Mutating a nanobody against a GGDEF domain-containing protein

The starting design is a 126-residue nanobody that lays its CDR3 loop along a strand of its target, a GGDEF domain-containing protein from Gammaproteobacteria. Every structure and outcome here is a computed prediction, and nothing has been measured in an assay.

Target sequence: LFQFLERLLAEKAGKSPVAVLMLDLDRFKPINDQHGHPAGDAVLYAIAERLSACVSQDDTVARMGGDEFPLLLPSQGDREIALKRAIQVAELILGRLARPFPLEGREFFVTASIGVALS

Starting nanobody: QVQLVESGGGLVQPGGSLRLSCAASGSIGSVLSRGWYRQAPGKQRELVAHITSDGSTNYADSVKGRFTISRDNAKNTVYLQMNSLKPEDTAVYYCNEITLTPLDDSGSFYYIKASWGQGTQVTVSS

Modelled complex:
């Protein structure tokens, strides 16, 4: 996981700074255990949609390892600008995920943590 | 672990005022922001007000001009002054805190986390 981020950062070495965000969902496994994998998959698709709405056209949102979502945020500025944008995006994501996920007549509550790596 | 404790909720008549408080203890890292969210019965949790570490504020359109977020950094407390309350403001109000923790000495890795309180009920009814 950190090796993937380190490889991405190494590939960008000597270029404009880039931020990589790793969204890690808290307690996602209980959703699958209590409601089945189709419900868990539906929540993951809904999360991916909300994440895509939080980023721009130049950003990349991906899904890795079930409940992990890496985001790649290229920067047009220096490292300080890249960090500020990464924080703004992370705050927006955490705020948007605080809304419940209304799927199949139920509401699912998901919290997350975000790791940030800068080049 | 961080603990966020809301207080100041209650029953109030339309047009009235309430002041919510949220005291934080055990925070780790730098506080990026604190905010208030609310959830009315049968509705999604929504942002009410948000204050960043530099003092910048943001409000939901439905509360602008009526609600004011403020903070006391010495007490690790954020407040929500709610004036001109309407029945539509009835909800459970939750505070949150978003923190930033460096994971290395070179500034290459950080951890960002949201923490939430248990909520305080606000009821606006005649």
């Amino acid at each position: 996981l950190f090796q993937f981020l380190e490889r991405l950062l190494a590939e960008k070495a000597g270029k404009s700074p880039v931020a990589v965000l790793m969204l890690d969902l808290d307690r996602f496994k209980p959703i699958n255990d209590q409601h089945g994998h189709p419900a868990g998959d539906a929540v993951l698709y809904a999360i991916a949609e909300r994440l895509s709405a939080c980023v721009s056209q130049d950003d990349t949102v991906a899904r890795m390892g079930g409940d992990e979502f890496p985001l790649l945020l290229p920067s047009q500025g220096d490292r300080e600008i890249a960090l500020k944008r990464a924080i703004q995006v992370a705050e927006l994501i955490l705020g948007r995920l605080a809304r419940p996920f209304p799927l199949e007549g139920r509401e699912f509550f998901v919290t997350a943590s975000i790791g940030v790596a800068l080049s | 672990q961080v603990q966020l404790v809301e207080s100041g909720g209650g029953l109030v008549q339309p047009g009235g005022s309430l002041r919510l408080s949220c005291a934080a203890s055990g925070s780790i890292g730098s506080v990026l922001s604190r905010g208030w969210y609310r959830q009315a019965p049968g509705k999604q949790r929504e942002l009410v007000a948000h204050i960043t570490s530099d003092g910048s504020t943001n409000y939901a359109d439905s509360v602008k001009g009526r609600f004011t977020i403020s903070r006391d950094n010495a007490k690790n407390t954020v407040y929500l002054q709610m004036n001109s309350l309407k029945p539509e403001d009835t909800a459970v109000y939750y505070c949150n805190e978003i923190t930033l923790t460096p994971l290395d000495d070179s500034g290459s890795f950080y951890y960002i986390k949201a923490s939430w309180g248990q909520g305080t009920q606000v009821t606006v009814s005649s």

Numbering runs sequentially along each chain and follows no antibody scheme. Binder S108, Y110 and I112 form backbone hydrogen bonds with target L118, V116 and I114, respectively. On the neighbouring target helix, binder L32 meets I87, S33 hydrogen-bonds to E91, I98 and A114 rest against L94, and W116 reaches A98.

Binder L100 grazes target I87, while binder Y111 lies against target S113 and hydrogen-bonds to it. Does L100W+Y111V reduce affinity for the target?

Result: Yes, predicted affinity falls, and the starting design stays. The mutant cannot be placed reliably on the target, so there are no contacts to explain the loss or assign it to either mutation.

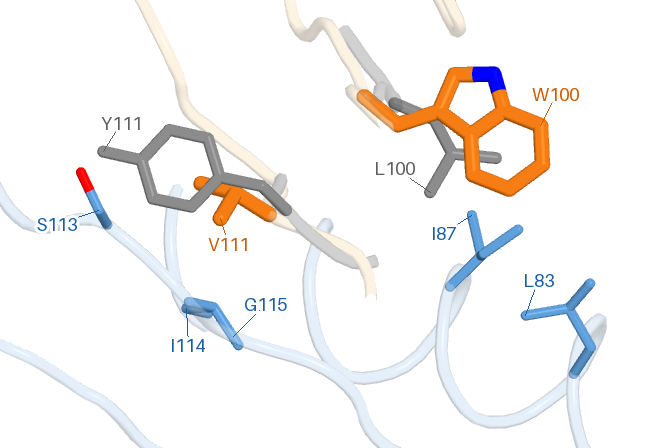
L100W+Y111V near target L83, I87 and S113 to G115, with old side chains gray, new ones orange and target residues blue. These views use one predicted model apiece and draw its polar contacts as dashes; the text goes by what most predictions agree on, which may be fewer bonds.

Binder G107 hydrogen-bonds to target R79 through its backbone. Does G107Q strengthen or weaken the complex?

Result: It is predicted to do neither and is not kept. Glutamine makes the same bond, which needs no particular side chain.

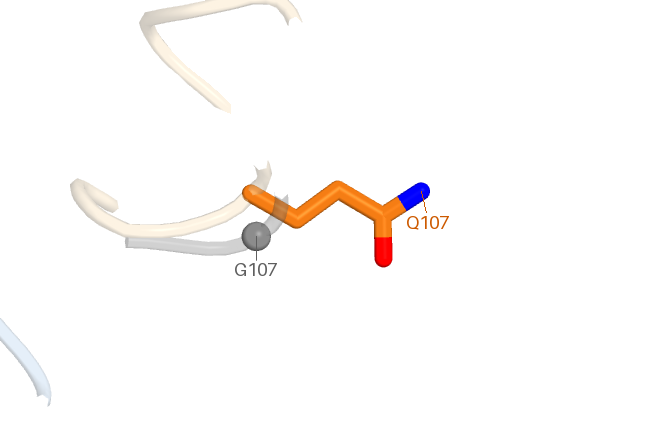
G107Q, with no target residue near enough to draw.

Does G107I, replacing that same glycine beside target R79, bring about stronger binding than the starting design's?

Result: No, predicted binding weakens, and glycine stays. No dependable pose emerges. A side chain that branches next to the backbone may strain the loop, but no contacts confirm this.

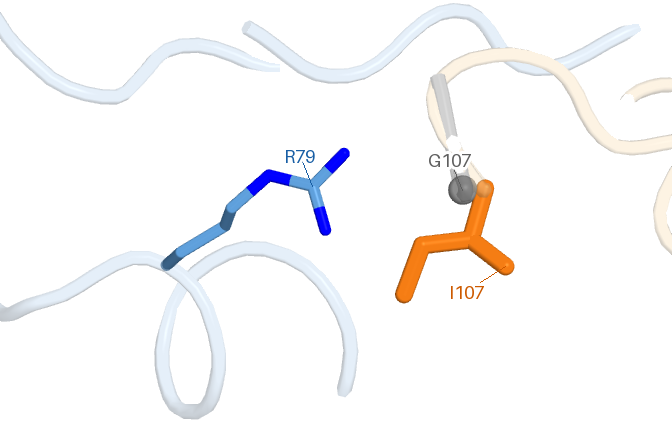
G107I beside target R79.

Two positions beyond G107 and its bond to target R79, binder F109 rests on target F2, E6 and A117. Would G107R+F109N be a stronger or a weaker candidate?

Result: Neither; it is modelled as about equivalent and is set aside. R107 only brushes target R79 and L118, and N109 only brushes F2, V116 and A117. The original contacts may be dispensable, or the two mutations may offset each other.

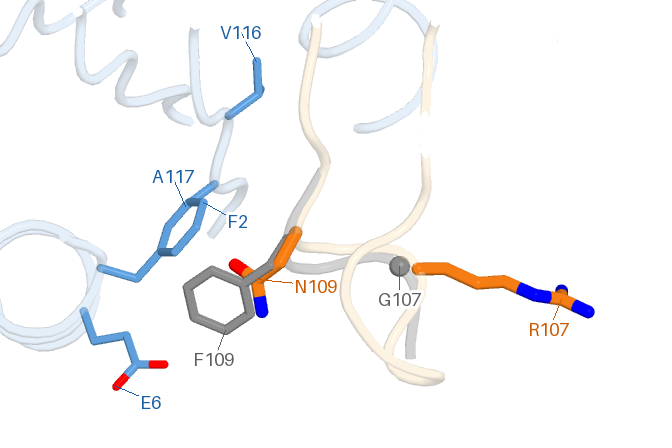
G107R+F109N with target F2, E6, V116 and A117.

Binder A114, near the end of CDR3, sits against target L94. Does A114P compromise binding?

Result: No, it strengthens predicted binding, making this the best design so far. Proline settles against target A112, and binder Y111 gains a hydrogen bond to target D24. Because proline restricts the backbone, it may steady the end of the paired strand.

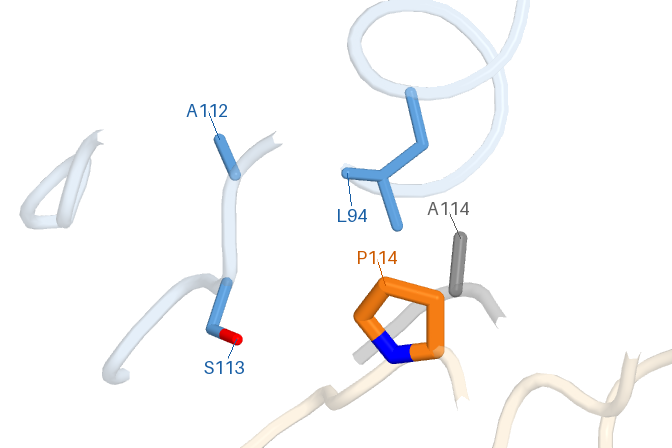
A114P near target L94, A112 and S113.

In this new design, binder S33 in CDR1 only grazes target E91, as binder K113 does target S113. How does S33M+K113R change binding?

Result: It boosts predicted binding, and both mutations are carried forward. M33 lies against E91, while R113 still has little contact with S113. Binder E46, L47 and I112 gain contacts with target F109, A98 and I114, respectively, though I112 leaves target I87 and Y111 loses its bond to D24. Methionine's longer, nonpolar reach is a plausible cause, but neither mutation is tested alone.

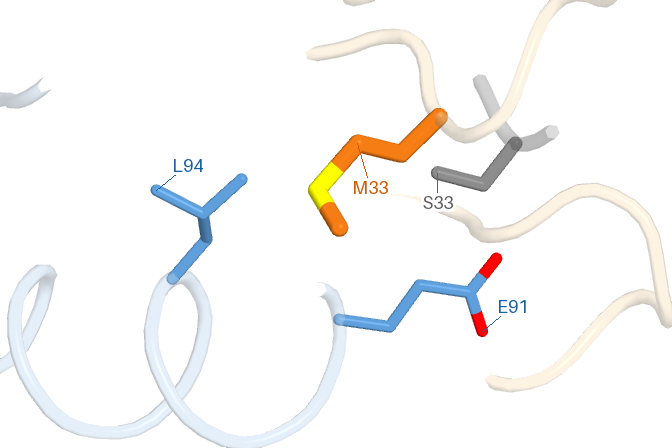
S33M beside target E91 and L94.

Binder L103 in CDR3 touches target F2. Does L103Y reduce affinity?

Result: No, computed affinity holds about steady, and leucine is retained. Tyrosine also meets F2, while binder Y111 trades its packing against target S113 for F2. Either bulky side chain seems to serve here.

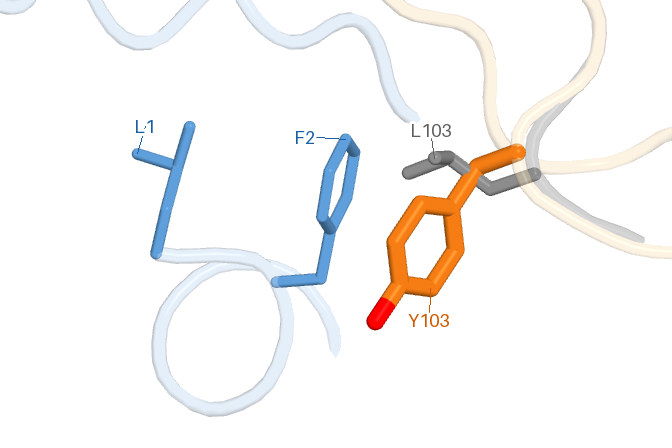
L103Y with target L1 and F2.

Binder H50 in CDR2 makes only glancing contact with target G95. Does H50S strengthen or weaken the complex?

Result: It weakens the modelled complex, so histidine stays. Serine has no lasting target contact. Binder M33 leaves target E91, and framework Q44 and E46 lose a hydrogen bond and a packing contact with target F109, although binder Y110 and I112 gain packing. Histidine may act indirectly, its bulk helping to set how the nanobody's body sits.

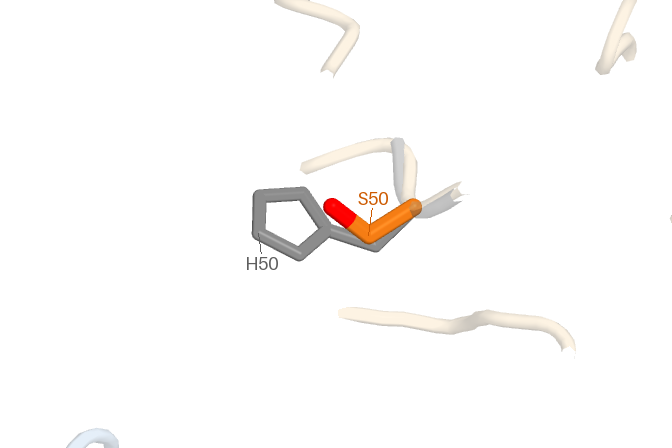
H50S, with the old binder laid onto the new pose and no target residue near enough to draw.

Binder I112 pairs its backbone with target I114 and presses against I114 and V116. Does I112V bring about stronger binding than that of the best design so far?

Result: No, predicted binding weakens greatly, and the mutant is dropped. Valine keeps the backbone bond but packs against target A90 instead, and binder E46 and L47 lose target F109 and A98. Valine is only one carbon smaller, which suggests that this hydrophobic space between strand and helix needs close filling.

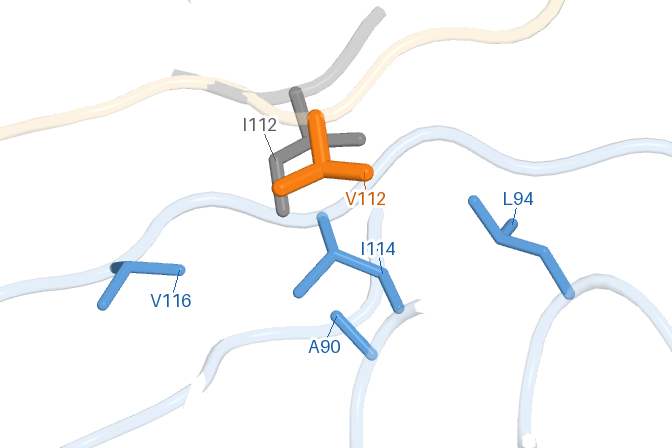
I112V among target A90, L94, I114 and V116.

Binder Y111 covers target L1 and S113 to G115, while binder P114 now only skims target D26, A112 and S113. Would Y111R+P114D be a stronger or a weaker candidate?

Result: Weaker, by prediction, and it is not kept. R111 touches and hydrogen-bonds to S113 but covers less of the strand, and D114 lies against target L94. Binder Q44, E46 and L47 lose contacts. Losing the aromatic ring, losing proline's stiffness or placing a charge beside a leucine could each contribute.

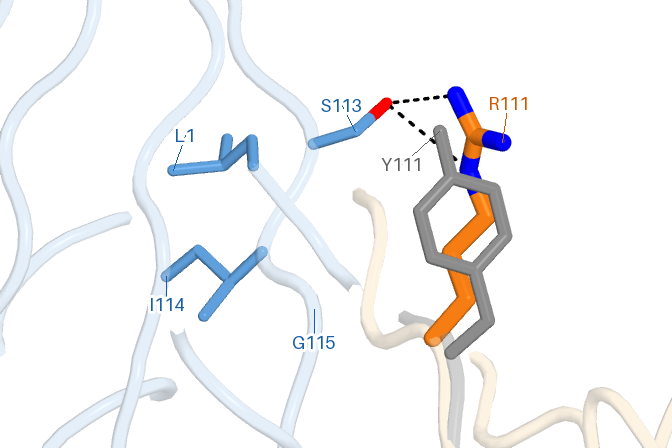
Y111R with target L1 and S113 to G115.

Binder G107 still holds target R79 by a backbone hydrogen bond. Does G107K compromise binding?

Result: No, predicted binding is intact, though no better, so glycine stays. Lysine preserves the bond. Like glutamine and arginine, it is unbranched near the backbone, which may be why it is tolerated where isoleucine is not.

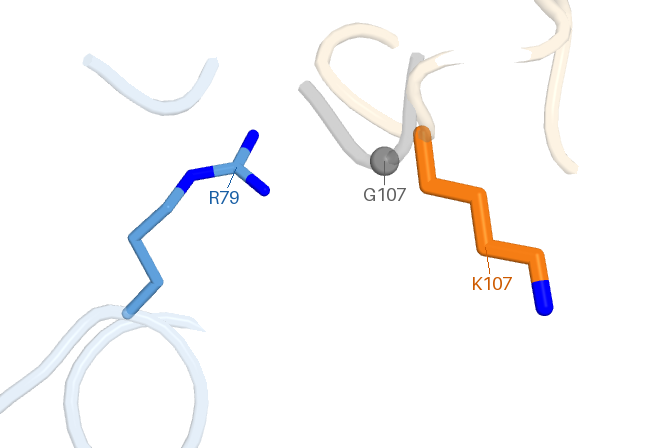
G107K beside target R79.

Binder S108 hydrogen-bonds to target R79 and pairs its backbone with target L118. How does S108D change binding?

Result: It boosts predicted binding and becomes the best design so far. Aspartate keeps the backbone pairing and forms a salt bridge with R79. Giving that arginine an oppositely charged partner is the likely source of the gain.

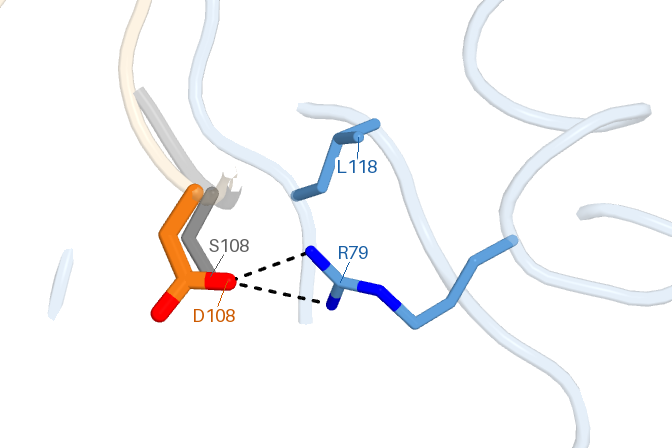
S108D with target R79 and L118.

Binder M33 rests on target E91, and binder Y111 on target S113 to G115. Does M33S+Y111K reduce affinity?

Result: Yes, computed affinity drops sharply, and the pair is discarded. S33 hydrogen-bonds to E91. K111 forms a salt bridge with target D24, hydrogen-bonds to S113 and touches L1, but no longer covers I114 or G115. Binder Q44 and E46 also let go of target F109. The new polar bonds apparently fail to repay the lost packing, though either mutation could be responsible.

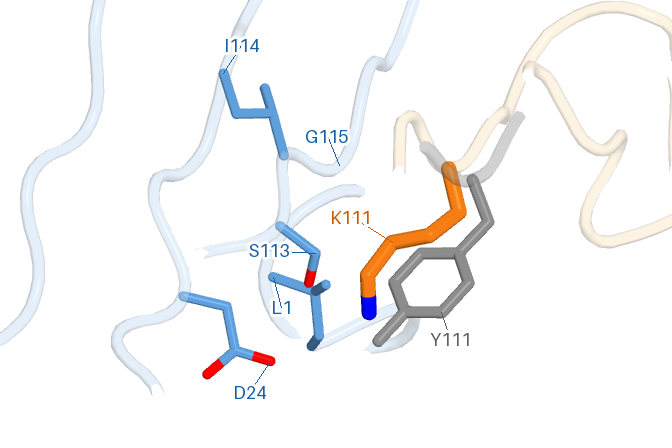
Y111K near target L1, D24 and S113 to G115.

Binder N58 in CDR2 lightly touches target G95 and R99, and Y111 covers the target strand as before. Does N58K+Y111K strengthen or weaken the complex?

Result: It greatly weakens the modelled complex and is not carried forward. K58 finds no stable partner, while K111 bridges to target D24 and packs only against S113. Binder L32 and M33 leave target E91, and Q44 loses its bond to target F109. The recurring Y111K is suspect, but a lysine near target R99 may also be unfavorable.

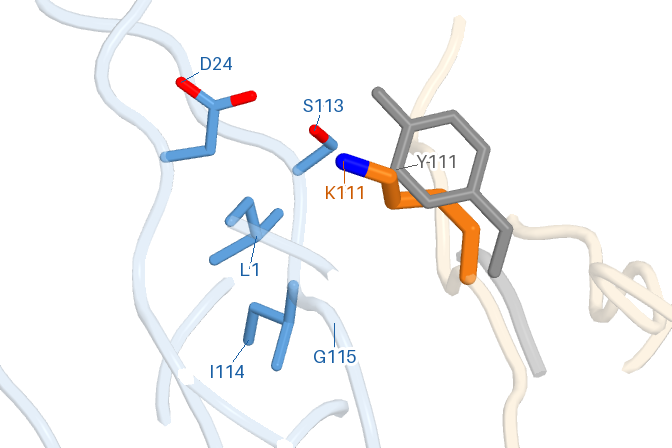
Y111K, from N58K+Y111K, with target L1, D24 and S113 to G115.

Binder S106 has no consistent target contact, while Y111 again lies over target S113 to G115. Does S106D+Y111K bring about stronger binding than that of the best design so far?

Result: No, predicted binding is far weaker, and the mutant is dropped. D106 just reaches target R79. K111 bridges to target D24 but gives up the strand packing, and binder Q44 and E46 lose target F109. Three large losses with different accompanying mutations point to Y111K, although it is never tested alone.

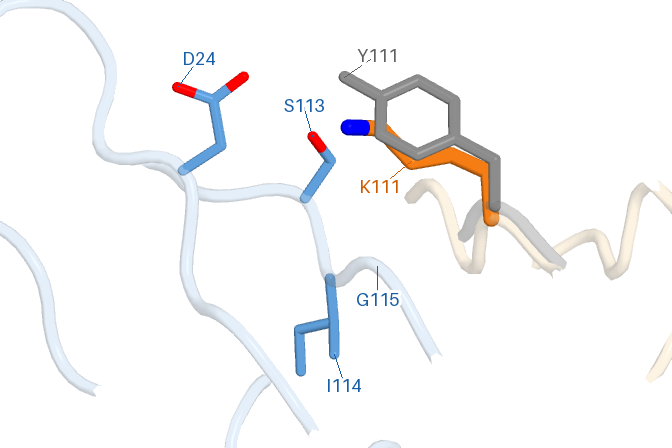
Y111K, from S106D+Y111K, with target D24 and S113 to G115.

The best design overall carries S33M+S108D+K113R+A114P. It is predicted to bind far better than the starting design, with moderate confidence in its modelled interface.

Final nanobody: QVQLVESGGGLVQPGGSLRLSCAASGSIGSVLMRGWYRQAPGKQRELVAHITSDGSTNYADSVKGRFTISRDNAKNTVYLQMNSLKPEDTAVYYCNEITLTPLDDSGDFYYIRPSWGQGTQVTVSS

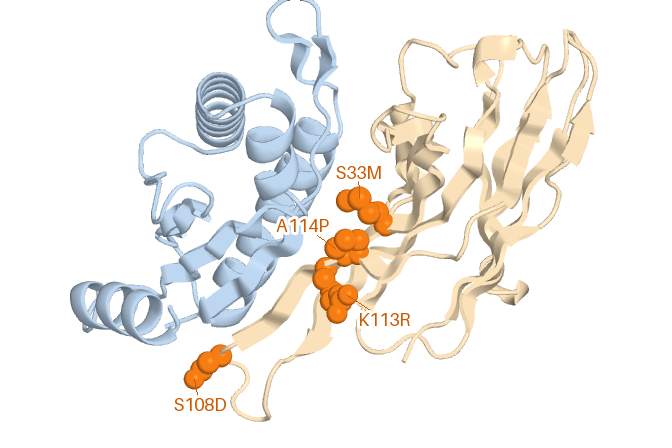
The final complex, with the target pale blue, the binder pale orange and side chains that differ from the start as orange spheres.

The predictions favor a binder whose positions 108, 110 and 112 pair backbone to backbone with target L118, V116 and I114. Along that stretch they favor aspartate at 108 facing target R79, tyrosine at 111 across S113 to G115, and isoleucine at 112 against I114 and V116, followed by proline at 114. Nonpolar binder residues L32, L47, I98 and L100 line the target helix, joined by M33, which helps when introduced with R113. Framework Q44 and E46 hold target F109, perhaps with indirect support from H50.

Binder position 103 accepts leucine or tyrosine, and 107 accepts glycine or long, flexible side chains. The changes to avoid are isoleucine at 107, shrinking I112 or H50, and probably replacing Y111, since every mutant without that ring is predicted to bind worse, even when it gains a salt bridge to target D24.